A binder for this site on the tyrosine recombinase XerD faced a mixed chemical problem: exposed hydrophobic side chains lay among arginines, histidines and a glutamate, so covering the greasy surface also meant accommodating its polar neighbours. Every structure and outcome here was computed, and none was measured in a laboratory.

The target sequence was: METVNNNLQQFLHFQKVERGLSNNTIQSYGRDLKQYIQYVERVEEIRSARNITRETILHYLYHLREQGRAETSIARAVAAIRSFHQFLLREKLSDSDPTVHVEIPKATKRLPKALTIEEVEALLNSPQGRDPFSLRNKAMLELLYATGMRVSELIGLTLSDIHLSMGFVRCLGKGNKERIIPIGQVATEAVESYLANGRGKLMKKQSHDHVFVNHHGRPLSRQGFWKMLKQLAKNVNIDKPLTPHTLRHSFATHLLENGADLRAVQEMLGHADISTTQIYTHVTKTRMRDVYAHFHPRA

The starting design, a 78-residue helical minibinder, was: MTEEEKKKELFEVLEEFLLEVVAESPSKAMAKEVMDKAKKYFGEKYIEYQYEQYEKLFKGEITKEEFKEALRKYRKSQ

Predicted complex (target, then binder):
């Protein structure tokens, strides 16, 4: 099997013998391409150059930017990678050139990263005030963590979706699929406190049934949620960019790292699938209640 | 329900959440992180199959829903 590292040695030999390039130029290509190949083999787990894609290369460029590499160094790496793949295509060592249409990502764009366990816990505990906004923010975070729902679903919740005395929320998901999601005592108390002491004060003269509202009393937008979350993250010294996927990814990894944390597991138990979204089946509802009661950390 | 039946129900719910997270991961590295950490809960054979199906999803050979359905069928066949 011909490995990417074997291809590198063929390329460097070709550059020296066929192109007559100086030793300094060949050493520069060698350094840049060795780092590229190590990333491809170790992080992307690709052994053959035929399996390297445009996305593979873009991921590597984001990686270099996250390491703080200068833009000129990244540009030099791109040039080396293009020359290498053009060689592989010419020598029929690959079937295509994945560097076609590759552009150096803008410096402000960063590869998404998950929050650490400590960062997730700090974020969840960051709203601590008794003012209406602190109550709202605590309720949103605890409910989001408890249910695994998307931010778009969270901000769309109406008062008729909230059934605190029965310990669940109704979530209208993609394709108008409803699901019943049990929530634990922590999420229940956070939502109760917000509804009792926060929402009414934020509503001003507005009239609607959305649970979460902005400072004008209108339904909270996705942009409003993310602005709030970024401020909370800053307050607890999280400077990583947060996106919908990285947030859900961070909650999922927190659950997996803390397998004995029944709060996280039970609060995720209501996440929809076809068997739990069938509203008319008492079996599904009973099964969720059984698992919820068995593993609820505050039961 | 027996203790084994309760654990099976719990893993089914957890599986659905994690399948969505993997399928919607913004990078291959993040998807791999979740799959690697899930191994202790779901076992190596299940996660090896998930890696195989994720590669198809990443290449565009299957949709996100086809990915999730393949894993559901695999679990039920075990």
């Amino acid at each position: 099997m011909e490995t990417v590292n074997n291809n590198l040695q063929q390329f460097l030999h070709f550059q020296k013998v066929e192109r007559g390039l100086s030793n300094n130029t060949i050493q520069s290509y060698g350094r840049d391409l060795k780092q590229y190949i190590q990333y491809v083999e170790r992080v992307e787990e690709i052994r053959s150059a035929r399996n390297i894609t445009r996305e593979t290369i873009l991921h590597y460029l984001y990686h270099l930017r996250e390491q703080g590499r200068a833009e000129t160094s990244i540009a030099r790496a791109v040039a080396a990678i293009r020359s290498f793949h053009q060689f592989l295509l010419r020598e029929k060592l690959s079937d295509s050139d994945p560097t076609v249409h590759v552009e150096i990502p803008k410096a402000t764009k960063r590869l998404p990263k998950a929050l650490t366990i400590e960062e997730v816990e700090a974020l969840l505990n960051s709203p601590q005030g008794r003012d209406p906004f602190s109550l709202r923010n605590k309720a949103m975070l605890e409910l989001l963590y408890a249910t695994g729902m998307r931010v778009s679903e969270l901000i769309g919740l109406t008062l008729s979706d909230i059934h605190l005395s029965m310990g669940f929320v109704r979530c209208l998901g993609k394709g108008n699929k409803e699901r019943i999601i049990p929530i634990g005592q922590v999420a229940t108390e956070a939502v109760e406190s917000y509804l009792a002491n926060g929402r009414g004060k934020l509503m001003k003269k507005q009239s609607h049934d959305h649970v979460f509202v902005n400072h004008h009393g209108r339904p909270l937008s996705r942009q409003g949620f993310w602005k709030m979350l970024k401020q909370l993250a800053k307050n607890v010294n999280i400077d990583k960019p947060l996106t919908p996927h990285t947030l859900r990814h961070s909650f999922a990894t927190h659950l997996l790292e803390n397998g004995a944390d029944l709060r996280a597991v039970q609060e995720m138990l209501g996440h929809a699938d076809i068997s739990t979204t069938q509203i008319y089946t008492h079996v599904t509802k009973t099964r969720m209640r059984d698992v919820y009661a068995h593993f609820h950390p505050r039961a | 329900m027996t203790e084994e039946e309760k654990k099976k129900e719990l893993f089914e719910v957890l599986e659905e959440f994690l399948l969505e997270v993997v399928a919607e991961s913004p990078s291959k590295a993040m998807a791999k992180e979740v799959m690697d950490k899930a191994k202790k809960y779901f076992g190596e054979k299940y996660i090896e199959y998930q890696y195989e199906q994720y590669e198809k999803l990443f290449k565009g050979e299957i949709t996100k829903e086809e990915f999730k359905e393949a894993l559901r069928k695999y679990r039920k066949s075990q």

In the starting model, the binder's first helix laid hydrophobic residues against target Ala252, Leu256 and Leu269 and paired glutamates with target Arg150 and Arg248. A short loop led to the second helix, which ran past target His249, Thr253 and Glu257. Each variant was made from the best design at the time, called the parent.

The first variant changed binder glutamate 16 to serine, glutamate 24 to serine and alanine 38 to isoleucine. Predicted affinity declined from the parent. Glu24 had formed salt bridges with target Arg150 and Arg248, and Ala38 had touched target Leu256, while Glu16 had no steady partner. The variant could not be placed reliably, leaving lost charge pairing and crowding as possible causes.

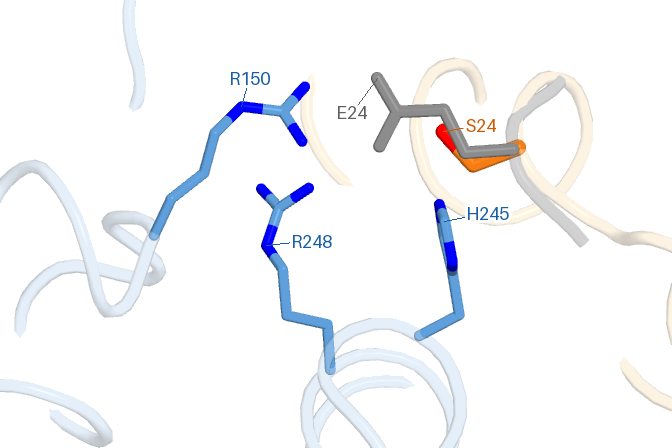
Glutamate 24 (gray) to serine (orange), overlaid on the parent's pose, with target Arg150, His245 and Arg248 in blue. In every panel, a dashed line is a polar contact in that particular model; the description keeps to bonds found in a majority of the models.

Glutamate 9 to tyrosine and glutamate 20 to tyrosine, when placed in the parent, seemed unfavorable to predicted binding. Glu9 had lacked a stable contact, but Glu20 had paired with target Arg150 and Arg248. A neutral ring cannot replace those salt bridges, a plausible explanation although the new pose was uncertain.

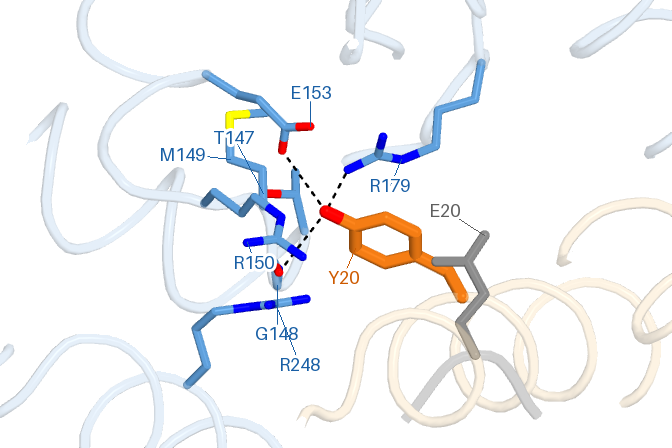
Glutamate 20 to tyrosine, with target Arg150, Arg179 and Arg248.

Judged against the parent, a variant with methionine 30 to leucine and lysine 37 to glutamine had a far looser predicted hold. On the second helix, Met30 had rested on target His249 and Lys37 had paired with target Glu257. No dependable pose emerged; either leucine's branching or the missing positive charge may have mattered.

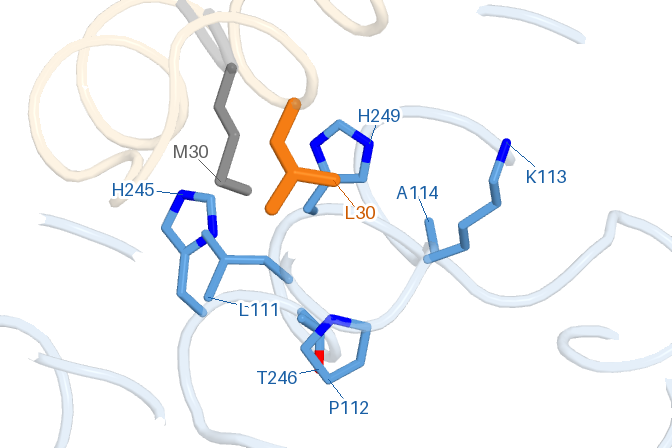
Methionine 30 to leucine, with target Leu111, His245 and His249.

Under glutamate 20 to aspartate, valine 34 to isoleucine and alanine 38 to histidine, interaction was predicted to be disfavored. These mutations shortened the acid facing the target arginines and enlarged the residues against target His249 and Leu256. Reach or fit could have suffered, but the model offered no trustworthy arrangement to inspect.

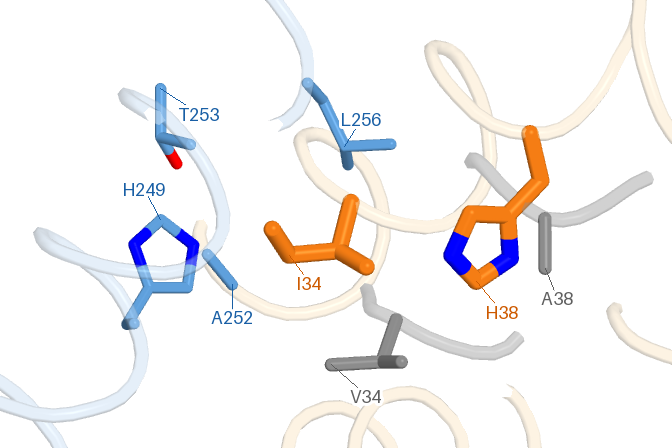
Valine 34 to isoleucine and alanine 38 to histidine, with target His249, Ala252, Thr253 and Leu256.

For serine 27 to glutamate with lysine 37 to arginine, computed affinity fell far below the parent's. Ser27 in the loop had touched target Leu111, and Lys37 had lain across target Thr253 and Leu256 to reach Glu257. The pose became uncertain. Arginine preserved the charge, so its broader tip or the new acid beside a leucine may have interfered.

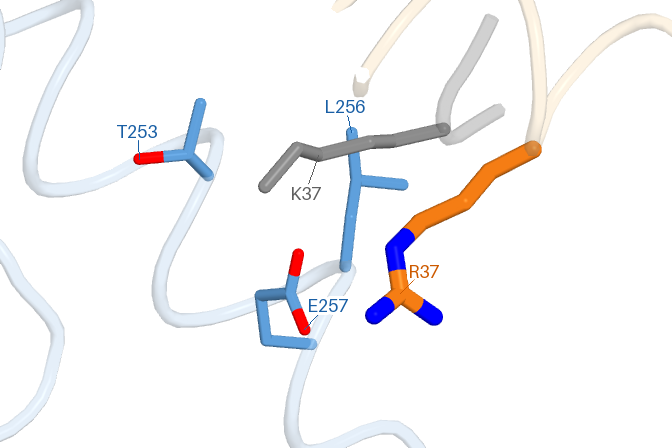
Lysine 37 to arginine, overlaid on the parent's pose, with target Thr253, Leu256 and Glu257.

Placing leucine 10 to tryptophan and glutamate 16 to arginine in the parent appeared favorable to modelled binding. The binder shifted: position 10 left target Leu269 and only grazed Pro182, while binder Leu18 lost target Leu256. Arg16 settled against target Arg179 despite their like charges. These contacts did not readily explain the gain. Both mutations were carried forward.

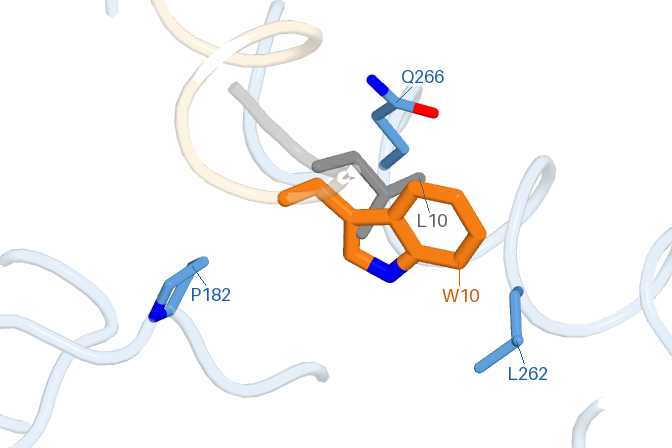
Leucine 10 to tryptophan, with the old binder overlaid on the new pose, and target Pro182, Leu262 and Gln266.

Compared with this parent, lysine 6 to arginine plus glutamate 9 to leucine gave a firmer predicted hold. Glu9 had only brushed target Ile180, whereas Leu9 packed against Pro182, which Arg6 also touched lightly. Leucine probably suited this nonpolar strand better than an acid did, though its effect was not isolated. Binder Lys37 lost its packing against target Glu257, but both mutations were kept.

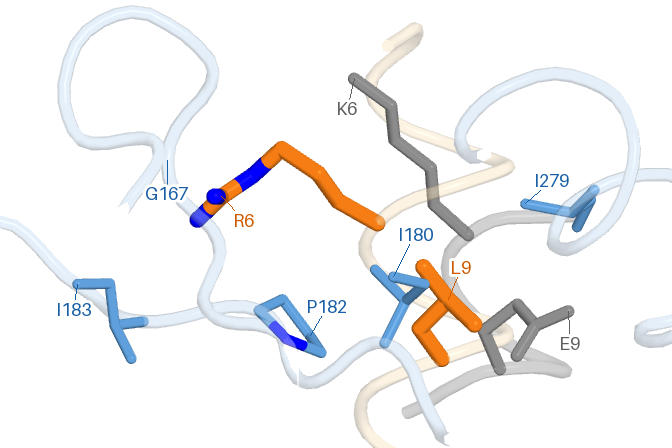
Lysine 6 to arginine and glutamate 9 to leucine, with the old binder overlaid on the new pose, and target Ile180, Pro182 and Ile279.

With phenylalanine 17 to histidine and glutamate 24 to isoleucine, interaction was expected to be strongly disfavored. Phe17 had nestled among target Gly148, Arg248, Phe251, Ala252 and Leu255, and Glu24 had bridged target Arg150 and Arg248. No reliable pose remained. A smaller, polar ring and the loss of an acid plausibly damaged both kinds of contact.

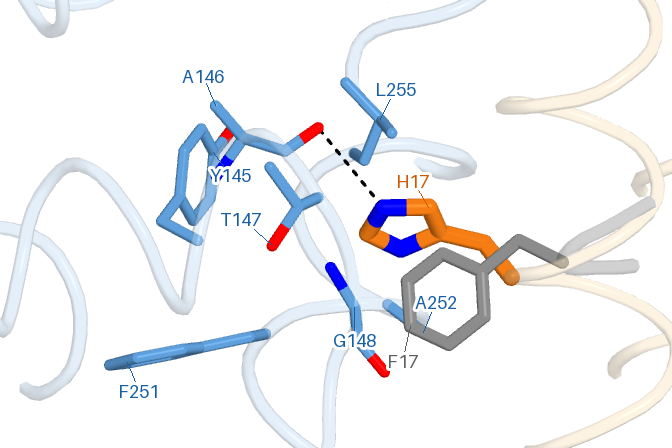
Phenylalanine 17 to histidine, with target Gly148, Phe251, Ala252 and Leu255.

Glutamate 5 to arginine with glutamate 20 to aspartate brought a decline in predicted affinity. Position 5 had no steady contact before or after, and Asp20 kept the salt bridge to target Arg248. Binder Lys68 now approached target Arg150, a possible repulsion, but the mutated residues' own contacts left the decline unexplained.

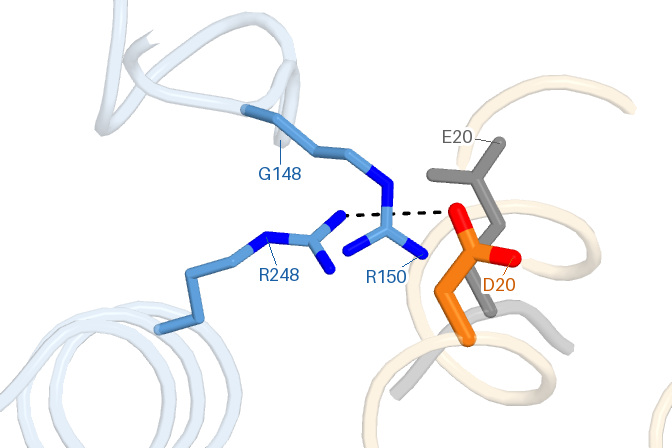
Glutamate 20 to aspartate, with target Gly148, Arg150 and Arg248.

Introduced together, tryptophan 10 to lysine, valine 13 to alanine and proline 26 to histidine seemed highly favorable to predicted binding. Lys10 stayed on target Pro182 while releasing Ile183, and Ala13 stayed on target Ile181. Position 26 kept its packing on target His245 and exchanged a backbone hydrogen bond to His63 for packing and a hydrogen bond with His59. Binder Arg6 also gained hydrogen bonds to the backbone of target Met166 and Gly167. These new polar contacts may have driven the gain, and all three mutations entered the parent.

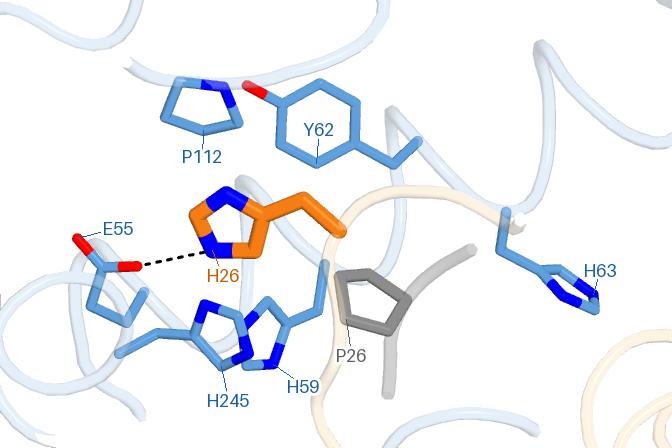
Proline 26 to histidine, with target His59, His63 and His245.

Against that parent, the variant combining phenylalanine 11 to leucine, arginine 16 to alanine and phenylalanine 58 to leucine had a much looser modelled hold. Phe11 had covered target Val265 and Leu269, Arg16 had lain on target Arg179, and Phe58 had skimmed target His63. None of the smaller replacements kept a steady contact, and the binder shifted, suggesting that the first helix had lost support.

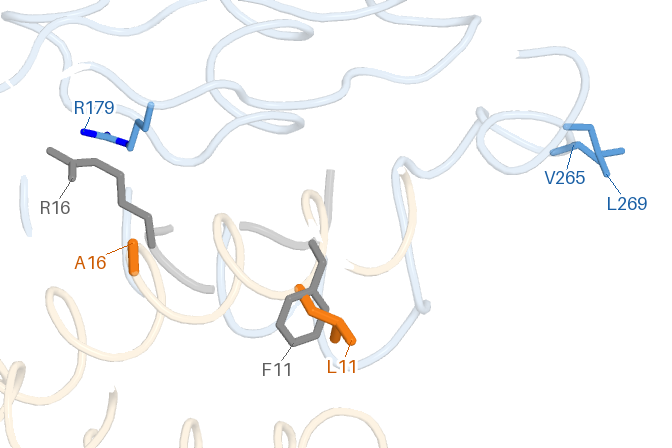
Phenylalanine 11 to leucine and arginine 16 to alanine, with target Arg179, Val265 and Leu269.

Under lysine 10 to isoleucine and arginine 16 to tryptophan, interaction was predicted to be heavily disfavored. Trp16 still met target Arg179, but position 10 moved from target Pro182 to Leu269, where the original leucine had sat. As the pose shifted, binder Met1, Glu5 and Arg6 lost contacts with target Phe168, Ile279 and Met166, respectively. Displacing the start of the helix may have been the cost.

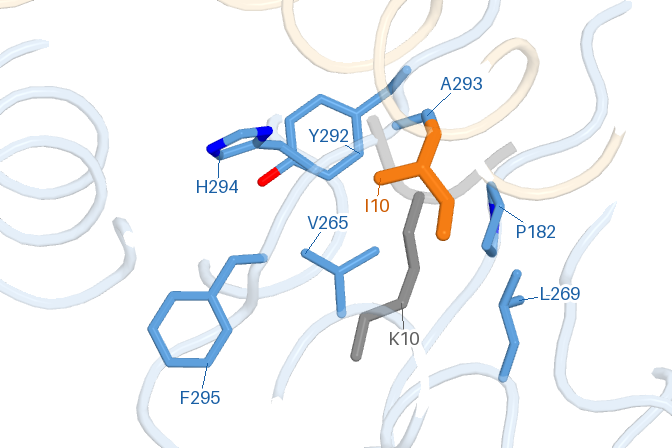
Lysine 10 to isoleucine, with target Pro182, Val265 and Leu269.

For phenylalanine 17 to arginine and lysine 37 to histidine, computed affinity dropped steeply. One mutation put a charge where a ring had fitted against target Phe251 and Leu255; the other removed the lysine paired with target Glu257. Either could have been costly, and the complex was too uncertain to separate them.

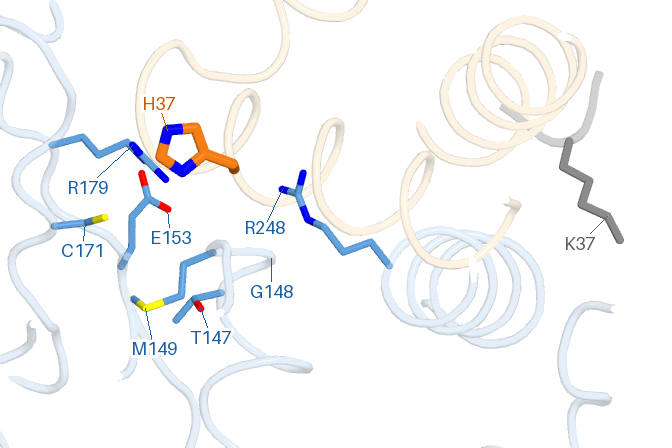
Lysine 37 to histidine, overlaid on the parent's pose, with target Gly148, Glu153, Arg179 and Arg248 drawn.

Arginine 16 to histidine, phenylalanine 17 to isoleucine and threonine 63 to isoleucine together appeared very unfavorable to predicted binding. Arg16 had contacted target Arg179, while Thr63 had merely grazed target Arg42. Isoleucine kept position 17 hydrophobic, so the aromatic shape may have mattered too, a tentative reading given the companion mutations and the unresolved pose.

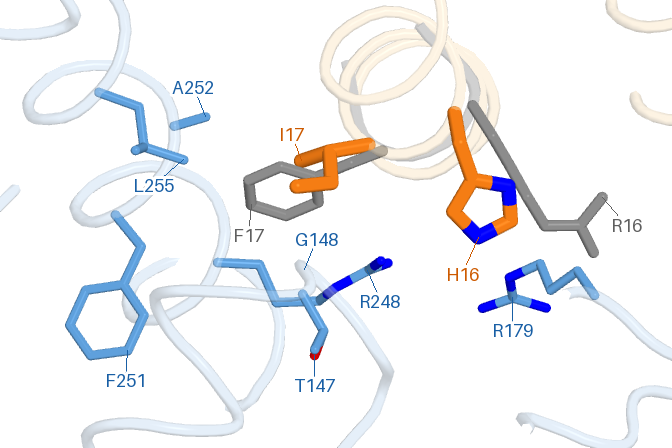
Phenylalanine 17 to isoleucine and arginine 16 to histidine, overlaid on the parent's pose, with target Arg179, Phe251 and Leu255.

Relative to the parent, lysine 7 to glutamate, leucine 9 to glutamine and glutamate 33 to leucine left a far looser computed hold. Lys7 had leaned on target Met268, Leu9 had covered target Ile180, Pro182 and Ile279, and Glu33 had hydrogen-bonded to target His249. The binder's placement became doubtful, perhaps because polarity no longer matched the target at positions 9 and 33.

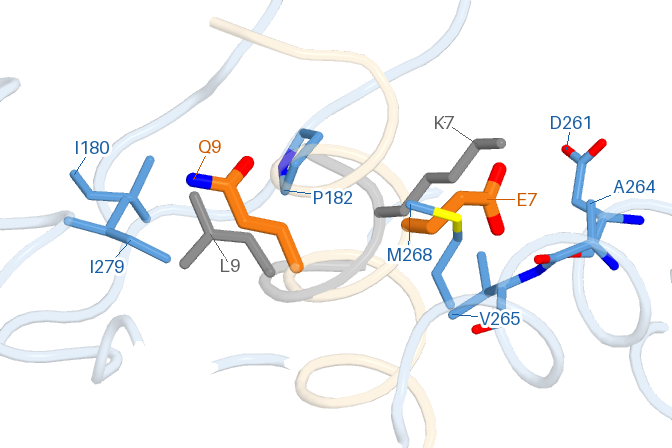
Leucine 9 to glutamine and lysine 7 to glutamate, overlaid on the parent's pose, with target Ile180, Pro182, Met268 and Ile279.

With methionine 30 to phenylalanine and phenylalanine 58 to lysine, interaction was expected to be sharply disfavored. Met30 had fitted against target His245 and His249, whereas Phe58 had hardly reached the target. No convincing pose was found. A rigid ring may have fitted poorly at position 30, or lysine may have disturbed the binder's own third helix.

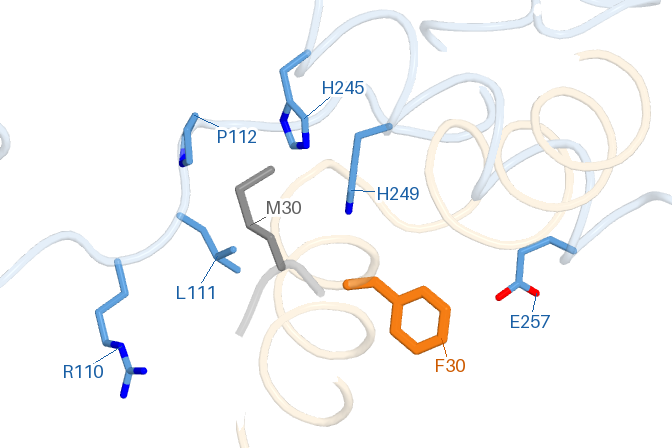
Methionine 30 to phenylalanine, overlaid on the parent's pose, with target Pro112, His245 and His249.

Glutamate 12 to arginine, serine 25 to isoleucine and alanine 29 to valine produced a large decline in predicted affinity. Glu12 had lightly touched target Thr276, Ser25 had made a backbone hydrogen bond to target His245, and Ala29 had no steady partner. Branched side chains might have strained the turn between the helices, but without a reliable pose the cause stayed open.

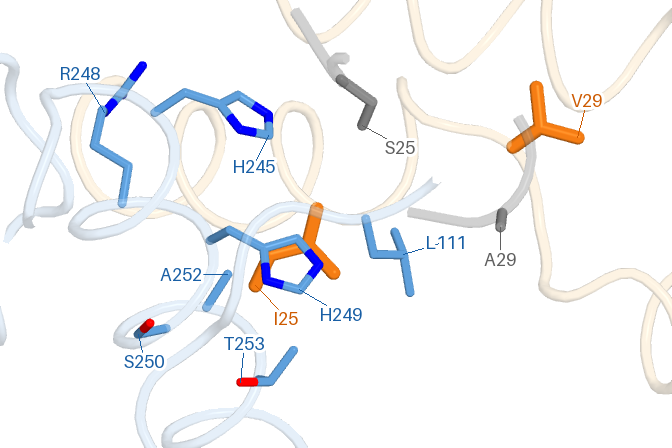
Serine 25 to isoleucine and alanine 29 to valine, overlaid on the parent's pose, with target His245, Arg248 and His249.

The best design overall carried Arg6, Leu9, Lys10, Ala13, Arg16 and His26, and its predicted binding was far better than the start's, with a confidently modelled interface. Its sequence was: MTEEERKKLKFEALERFLLEVVAESHSKAMAKEVMDKAKKYFGEKYIEYQYEQYEKLFKGEITKEEFKEALRKYRKSQ

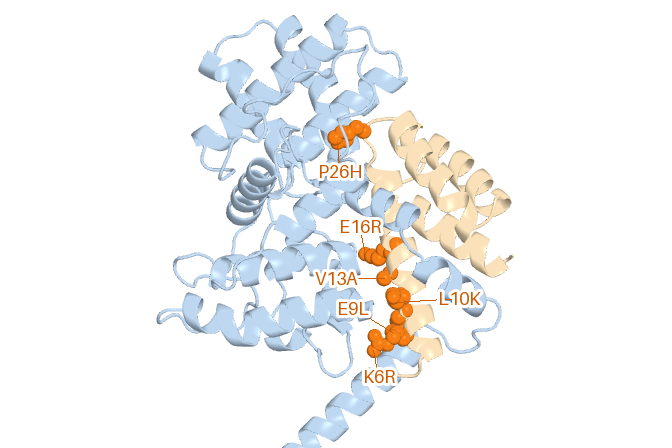
The whole final complex, with the target pale blue, the binder pale orange and side chains that differ from the start as orange spheres.

The predictions favored a first helix with hydrophobic anchors: Phe17 against target Phe251, Ala252 and Leu255, Phe11 against Val265 and Leu269, and Leu9 against Ile180, Pro182 and Ile279. Beside these, they favored glutamates at binder positions 20 and 24 facing target Arg150 and Arg248. On the second helix, the preferred design kept flexible Met30 on the target histidines, Glu33 bonded to target His249, small Ala38 on target Leu256 and Lys37 paired with target Glu257. Gains accompanied hydrogen-bonding side chains at binder positions 6 and 26, along with Lys10, Ala13 and Arg16.

The predictions argued against removing or shortening the central acids, replacing either anchoring phenylalanine, or assuming that conservative swaps at positions 30 and 37 were safe. Because every variant combined mutations, these preferences were better supported as a set than residue by residue.